The target is an acyl carrier protein from Nocardiaceae.

Target sequence: MSETLAGVADIATAFGSATGISRDLRPDDSLTKDLGIDSIASIEMMGLLESRFGVNLIDNPRIVGTETVLQLVDLINDLQTGRVA

Starting nanobody (VHH), numbered sequentially along the chain: EVQLLESGGGLVQPGGSLRLSCAASGRTSSLLAMGWFRQAPGKGREFVATITLIFGITYYGDSVKGRFTISRDNSKNTAYLQMNSLRAEDTAVYYCAAATRATYDYSNPSDYDYWGQGTQVTVSS

All structures here are models, and whether a change raises or lowers affinity is a computed prediction that no experiment has checked.

Design 1 makes the substitution L53Q in CDR2, and predicted affinity is higher than for the starting nanobody. The leucine only grazes target V64, whereas the glutamine hydrogen-bonds to the backbone of target I58. An amide can satisfy exposed backbone in a way that leucine cannot, which probably explains the gain. Nearby, binder I54 gains contact with target S42 and M46, while binder F55 loses target T66 and binder I57 loses target T32 and I37. This design becomes the running best.

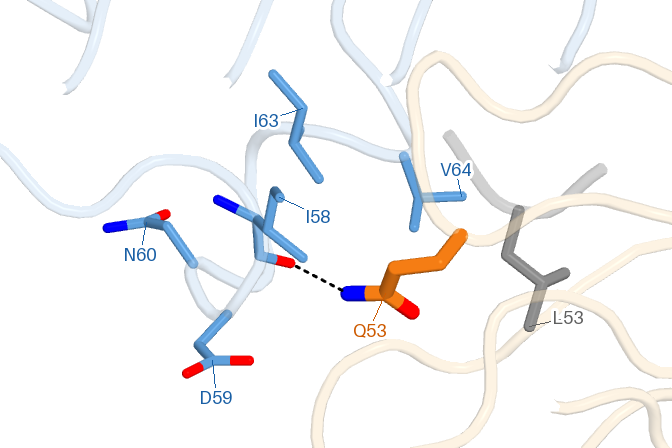
L53Q beside target I58, D59, N60, I63 and V64, with the old side chain in gray, the new one in orange and target residues in blue. Each close-up shows one of several predicted models, with close polar atoms joined by dashes; the text goes by what most predictions agree on, which may be fewer bonds.

Design 2 combines Y59M in CDR2 with A102L in CDR3 and is predicted to bind far more weakly than the running best. Binder Y59 hydrogen-bonds to the backbone of target S39, and A102 lies at the fringe of target S39, I40 and I43. The variant cannot be placed reliably on the target. Losing the tyrosine hydroxyl or crowding the helix with leucine could each be responsible, and neither substitution is kept.

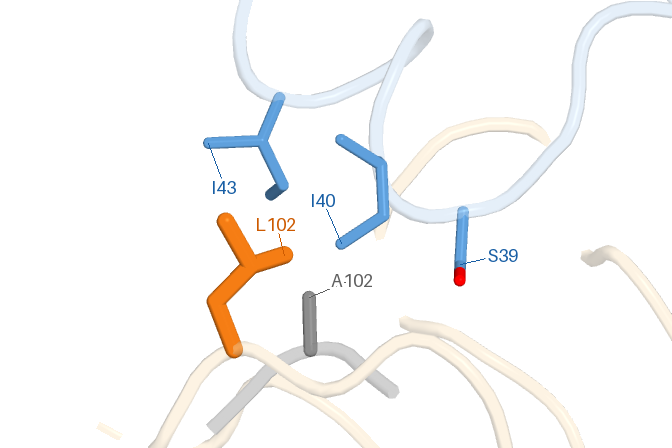
A102L with target S39, I40 and I43.

Design 3 carries G56R in CDR2, which leaves predicted affinity about the same. The glycine makes only glancing contact with target V64. The arginine reaches target E67, lying against it and forming a salt bridge, and binder Y59 adds contact with target S39. A charge pair at the rim may earn little once the cost of shedding water and ordering a long side chain is paid. The running best keeps G56.

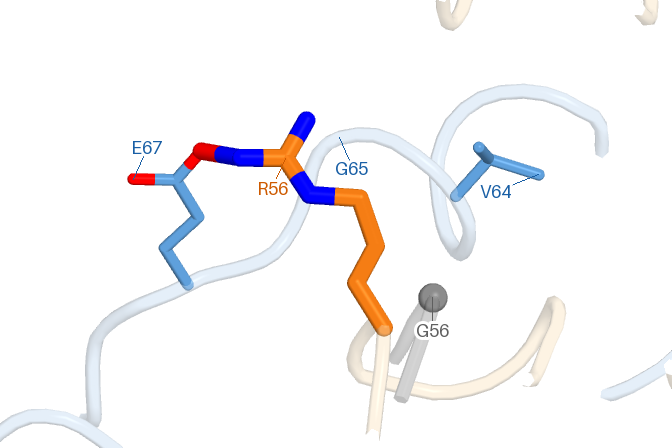
G56R with target V64, G65 and E67.

Design 4 introduces Y106L in CDR3, and predicted affinity is much lower. The tyrosine both rests against target S39 and hydrogen-bonds to it. Leucine is shorter and has no polar group, so it plausibly cannot do the same job, although the model gives no dependable arrangement to inspect. Y106 stays.

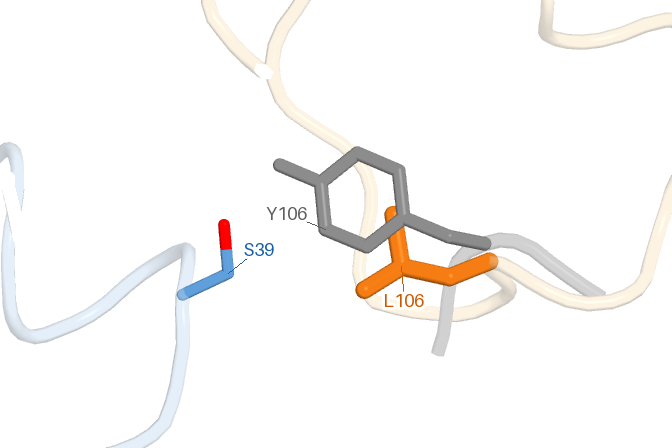
Y106L near target S39, with the variant laid onto the earlier design's pose.

Design 5 puts arginine at the same position, Y106R, and is likewise predicted to bind much more weakly than the running best. Its placement on the target is uncertain. Arginine has length and hydrogen-bond donors, but it replaces a rigid, neutral ring with a flexible, charged chain. Together with the leucine result, this suggests that neither hydrophobicity nor hydrogen-bonding ability alone stands in for tyrosine here. The substitution is dropped.

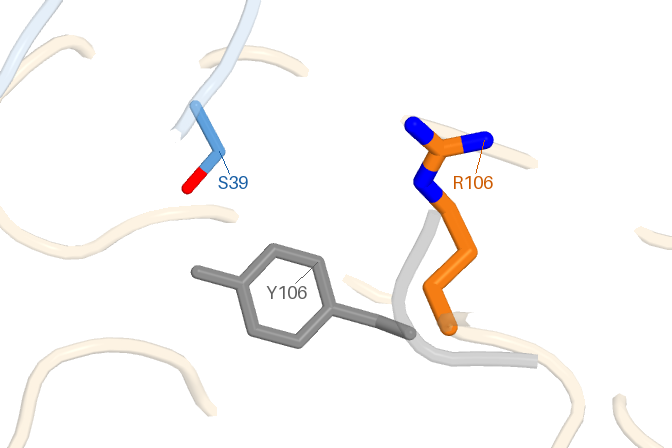
Y106R near target S39, with the variant superimposed on the earlier design's pose.

Design 6 makes F55Y in CDR2, and predicted affinity is far lower. Binder F55 sits among target L31, I37, S42, M46 and I63, and its backbone hydrogen-bonds to the backbone of I63. No convincing complex emerges with tyrosine. The pocket is mostly nonpolar, so the added hydroxyl probably lacks room or a partner to make up for its burial. The running best retains F55.

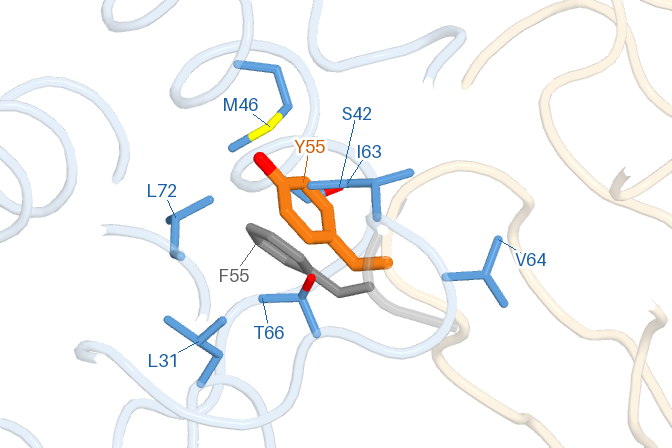
F55Y laid onto the earlier design's pose, among target L31, S42, M46, I63, V64, T66 and L72.

Design 7, with L32Y in CDR1 of the binder, is predicted to bind more weakly. The leucine just brushes target I43, and the tyrosine variant has no well-defined position on the target. So slight a contact does not explain the loss, though the larger ring might disturb the neighboring binder loops. L32 is kept.

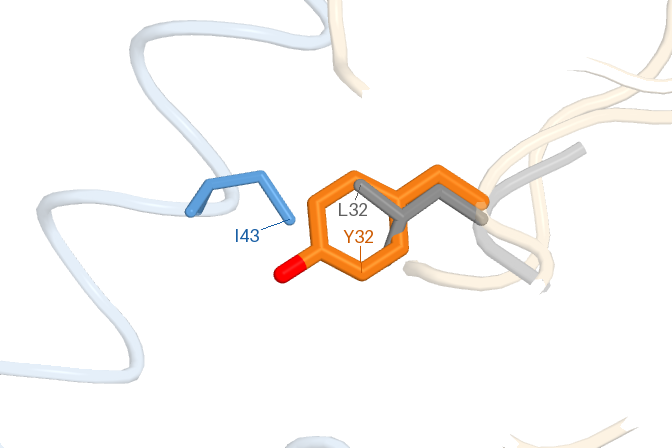
L32Y with target I43.

Design 8 tries F55L, and predicted affinity is much lower than for the running best. The model no longer settles on a binding mode. Leucine preserves the nonpolar character of phenylalanine but is smaller and not flat, so it may fill the space between target L31, I37, M46 and I63 less completely. The substitution is not carried forward.

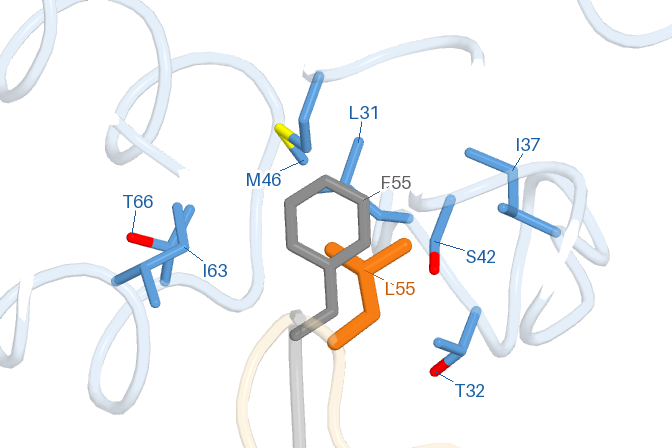
F55L with target L31, T32, I37, S42, M46, I63 and T66.

Design 9 places T103W in CDR3, and predicted affinity is lower. The threonine is only lightly in touch with target S39 and I40. A large ring might in principle cover I40, but the variant's placement is too uncertain to show any such contact. Tryptophan may simply be too bulky for this part of the loop. The running best is unchanged.

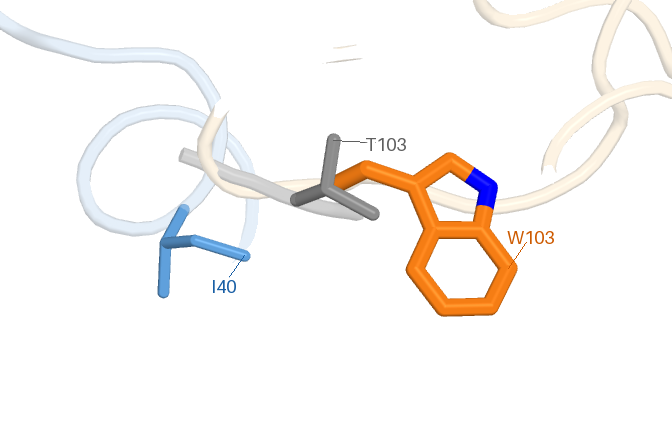
T103W with target I40.

Design 10 pairs T52D with F55L, both in CDR2, and is predicted to bind about as tightly as the running best. Where T52 only skims target S39, D52 hydrogen-bonds to it. Binder L55 contacts target L31, T32, I37, S42 and M46, but lacks the phenylalanine's contact and backbone bond with I63. Binder I57 regains target T32 and binder Y59 gains a hydrogen bond to target S39, while binder I54 loses target S42, M46 and I58.

Since F55L alone is strongly unfavorable, T52D compensates in this background, perhaps by anchoring the loop at target S39. Its effect alongside F55 is untested. With no net gain, neither substitution is adopted.

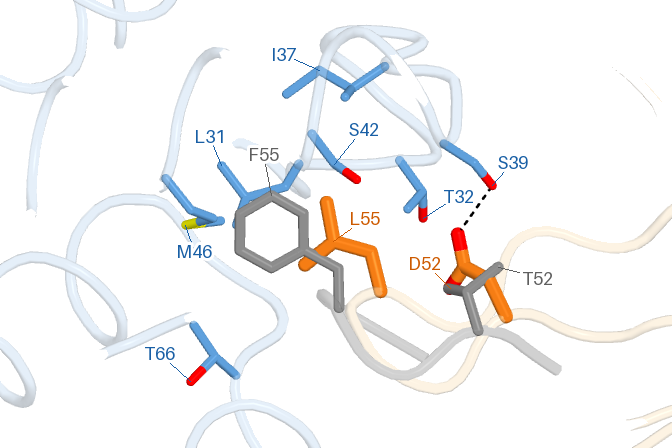
T52D and F55L with target L31, T32, I37, S39, S42, M46 and T66.

Design 11 combines F55Y with I57V in CDR2 and is predicted to bind far more weakly. Binder I57 lies against target D38, just beside the pocket that holds F55, and the variant yields no trustworthy complex. F55Y alone causes a similarly large loss, so shortening residue 57 offers no apparent rescue, and its own effect is unknown. Both are discarded.

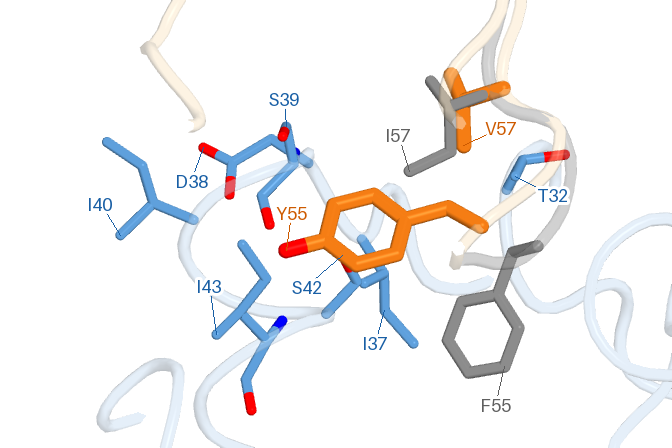
F55Y and I57V laid onto the earlier design's pose, with target T32, I37, D38, S39, I40, S42 and I43.

Design 12 makes I54W in CDR2, giving much lower predicted affinity. The isoleucine nestles against target S42, I43, M46 and I58, a largely nonpolar surface that suits a compact aliphatic side chain. The tryptophan variant cannot be positioned with any certainty, possibly because the indole is too large for that space. I54 stays.

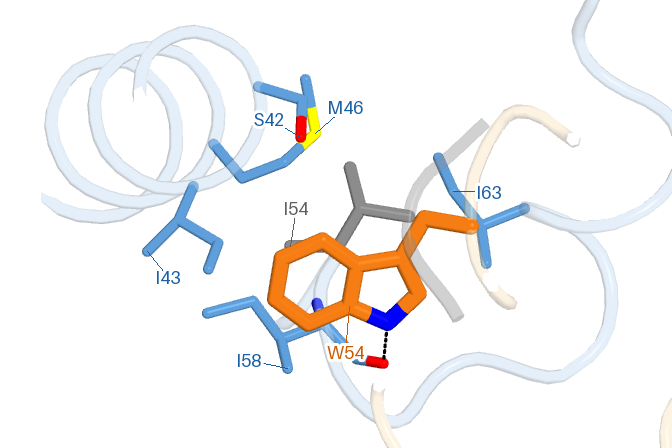
I54W with target S42, I43, M46, I58 and I63.

Design 13 carries I54F and Y59I, and again predicted affinity is far lower than for the running best. Phenylalanine puts a ring where I54 fits against the target helix, and isoleucine cannot reproduce the hydrogen bond from the Y59 side chain to the backbone of target S39. The binding mode is unresolved, and either change could account for the loss. Neither is retained.

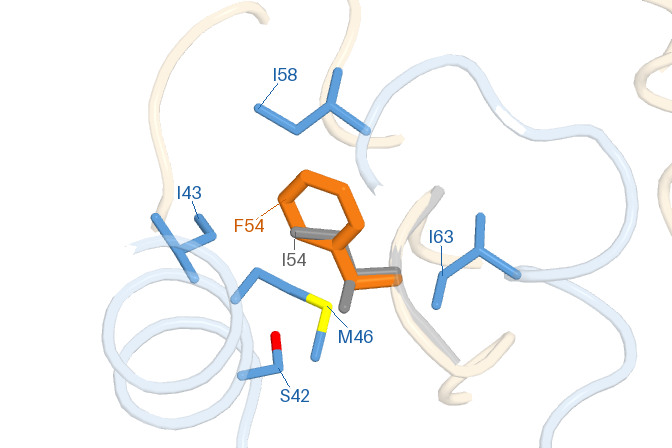
I54F with target S42, I43, M46, I58 and I63.

Design 14, G56I with Y59M, is predicted to bind much more weakly. Binder G56 is only just in contact with target V64, Y59 bonds to the backbone of target S39, and the variant has no reliable placement. Every design that replaces Y59 fares badly, which points toward the tyrosine, but each also carries another substitution. Here the branched isoleucine could also strain the CDR2 turn. The running best stands.

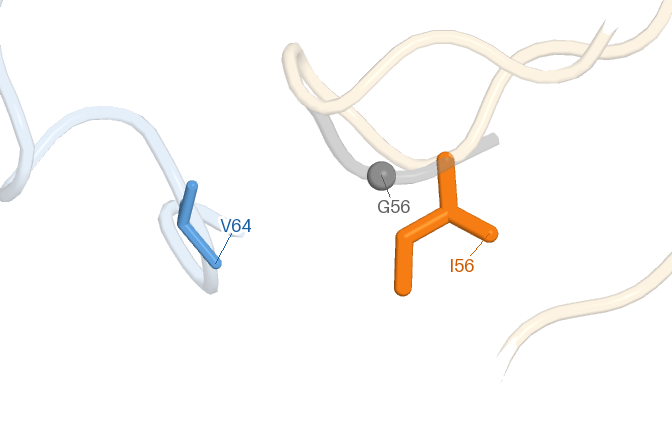
G56I with target V64.

Design 15 joins G56F to Y106F, and predicted affinity is far lower. Phenylalanine at 106 keeps the ring but lacks the hydroxyl for bonding to target S39, while at 56 it adds bulk near target V64. The model leaves the complex undetermined. The loss is consistent with the other Y106 replacements, and arginine is tolerated at 56, but G56F cannot be cleared of blame. Both are set aside.

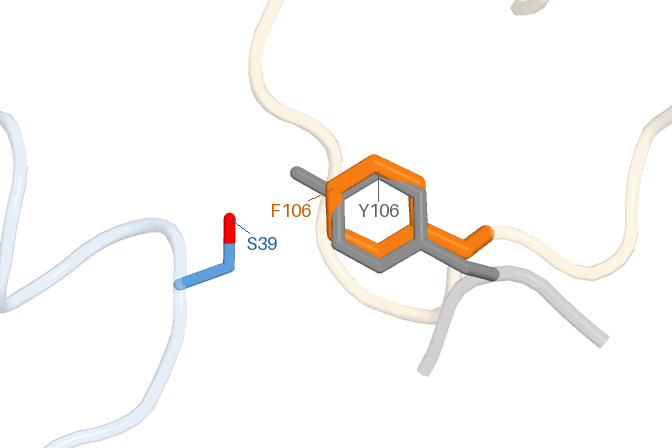
Y106F with target S39.

Design 16 introduces S30R in CDR1 and A102P in CDR3, and is predicted to bind more tightly. Residue 30 has no persistent contact with the target as either serine or arginine. P102 rests against target I43, which the alanine only grazes, and its ring may also stiffen CDR3. Binder Q53 gains contact with target I63 and a backbone-to-backbone hydrogen bond with target V64, and binder F55 recovers target T66.

Binder Y106 loses both its hydrogen bond and its packing with target S39, so those contacts are not needed in every background. The gain cannot be assigned to either substitution alone, and both enter the running best.

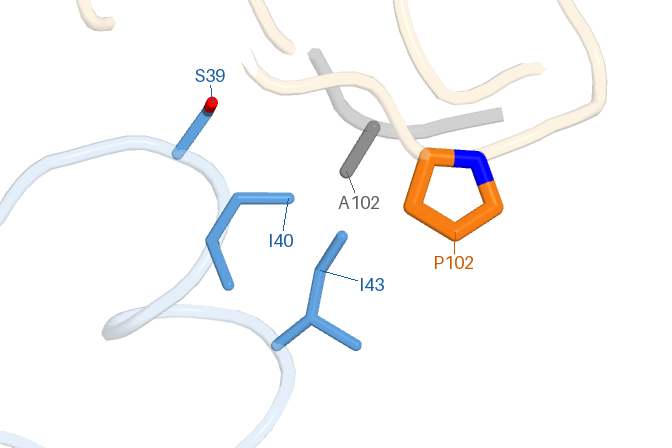
A102P with target S39, I40 and I43.

Design 17 adds T103S and D105S in CDR3, and predicted affinity is much higher than for design 16. Residue 103 hydrogen-bonds through its backbone to target S39 as either threonine or serine. D105 has no lasting target contact, while S105 lightly touches S39. Farther away, the backbone of binder R30 gains a hydrogen bond to target D59, and binder Q53 regains its bond to the backbone of target I58.

The local contacts change too little to explain so large a gain. Smaller side chains may let the loop settle, and removing a negative charge may help against an acidic target, but the two substitutions are not tested separately. Both are carried forward.

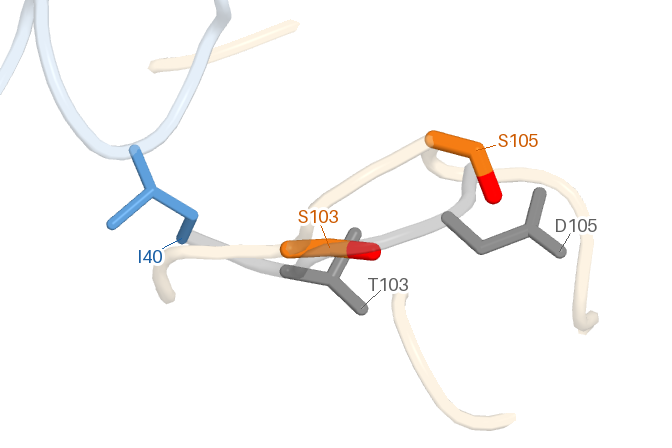
T103S and D105S with target I40.

Design 17 is the best overall, carrying S30R, L53Q, A102P, T103S and D105S. It is predicted to bind far more tightly than the starting nanobody, with moderate confidence in the modelled interface.

Final sequence: EVQLLESGGGLVQPGGSLRLSCAASGRTSRLLAMGWFRQAPGKGREFVATITQIFGITYYGDSVKGRFTISRDNSKNTAYLQMNSLRAEDTAVYYCAAATRPSYSYSNPSDYDYWGQGTQVTVSS

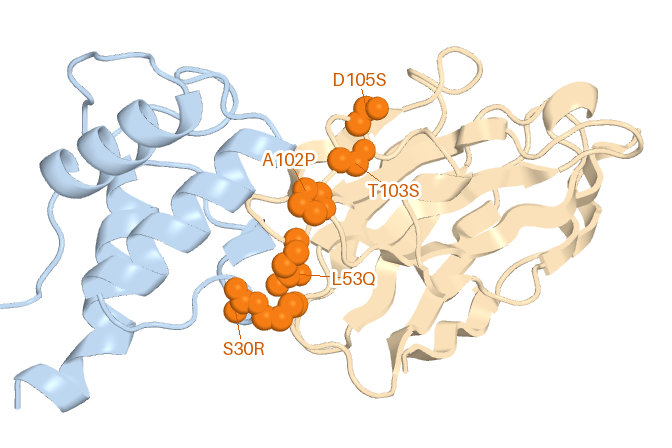
The final complex, with the target in pale blue, the binder in pale orange and the side chains that differ from the start as orange spheres.

Against this target, the predictions favor a closely fitted hydrophobic CDR2 tip surrounded by hydrogen bonds. Binder position 55 does best with phenylalanine, which in the final model contacts target L31, I37, S42, M46, I63, T66 and L72. Position 54 suits a compact aliphatic residue against target S42, I43, M46 and I58, and binder I57 covers target T32 and D38. Glutamine at 53 bonds to the backbone of target I58, while the backbones of binder 53, 55 and 56 pair with those of target I63 and V64. Framework N74 lies against target P61 and V64.

Around target S39, the predictions favor tyrosine at binder 59 and small residues at 102, 103 and 105. The backbones of binder S103 and Y104 bond to S39, with binder P102 against target I43 and Y104 against target I40. On the other flank, binder R30 ends up forming a salt bridge with target E50, a hydrogen bond with N56 and contact with I58, while its backbone and binder S29 bond to target D59.

The predictions disfavor tyrosine at 55, leucine there without T52D, tryptophan at 54 or 103, and tyrosine at binder 32. Y106 is safest left alone, even though it is not a steady contact in the final model, as is Y59, although it is only ever replaced in combination. An added salt bridge to target E67 brings no predicted benefit.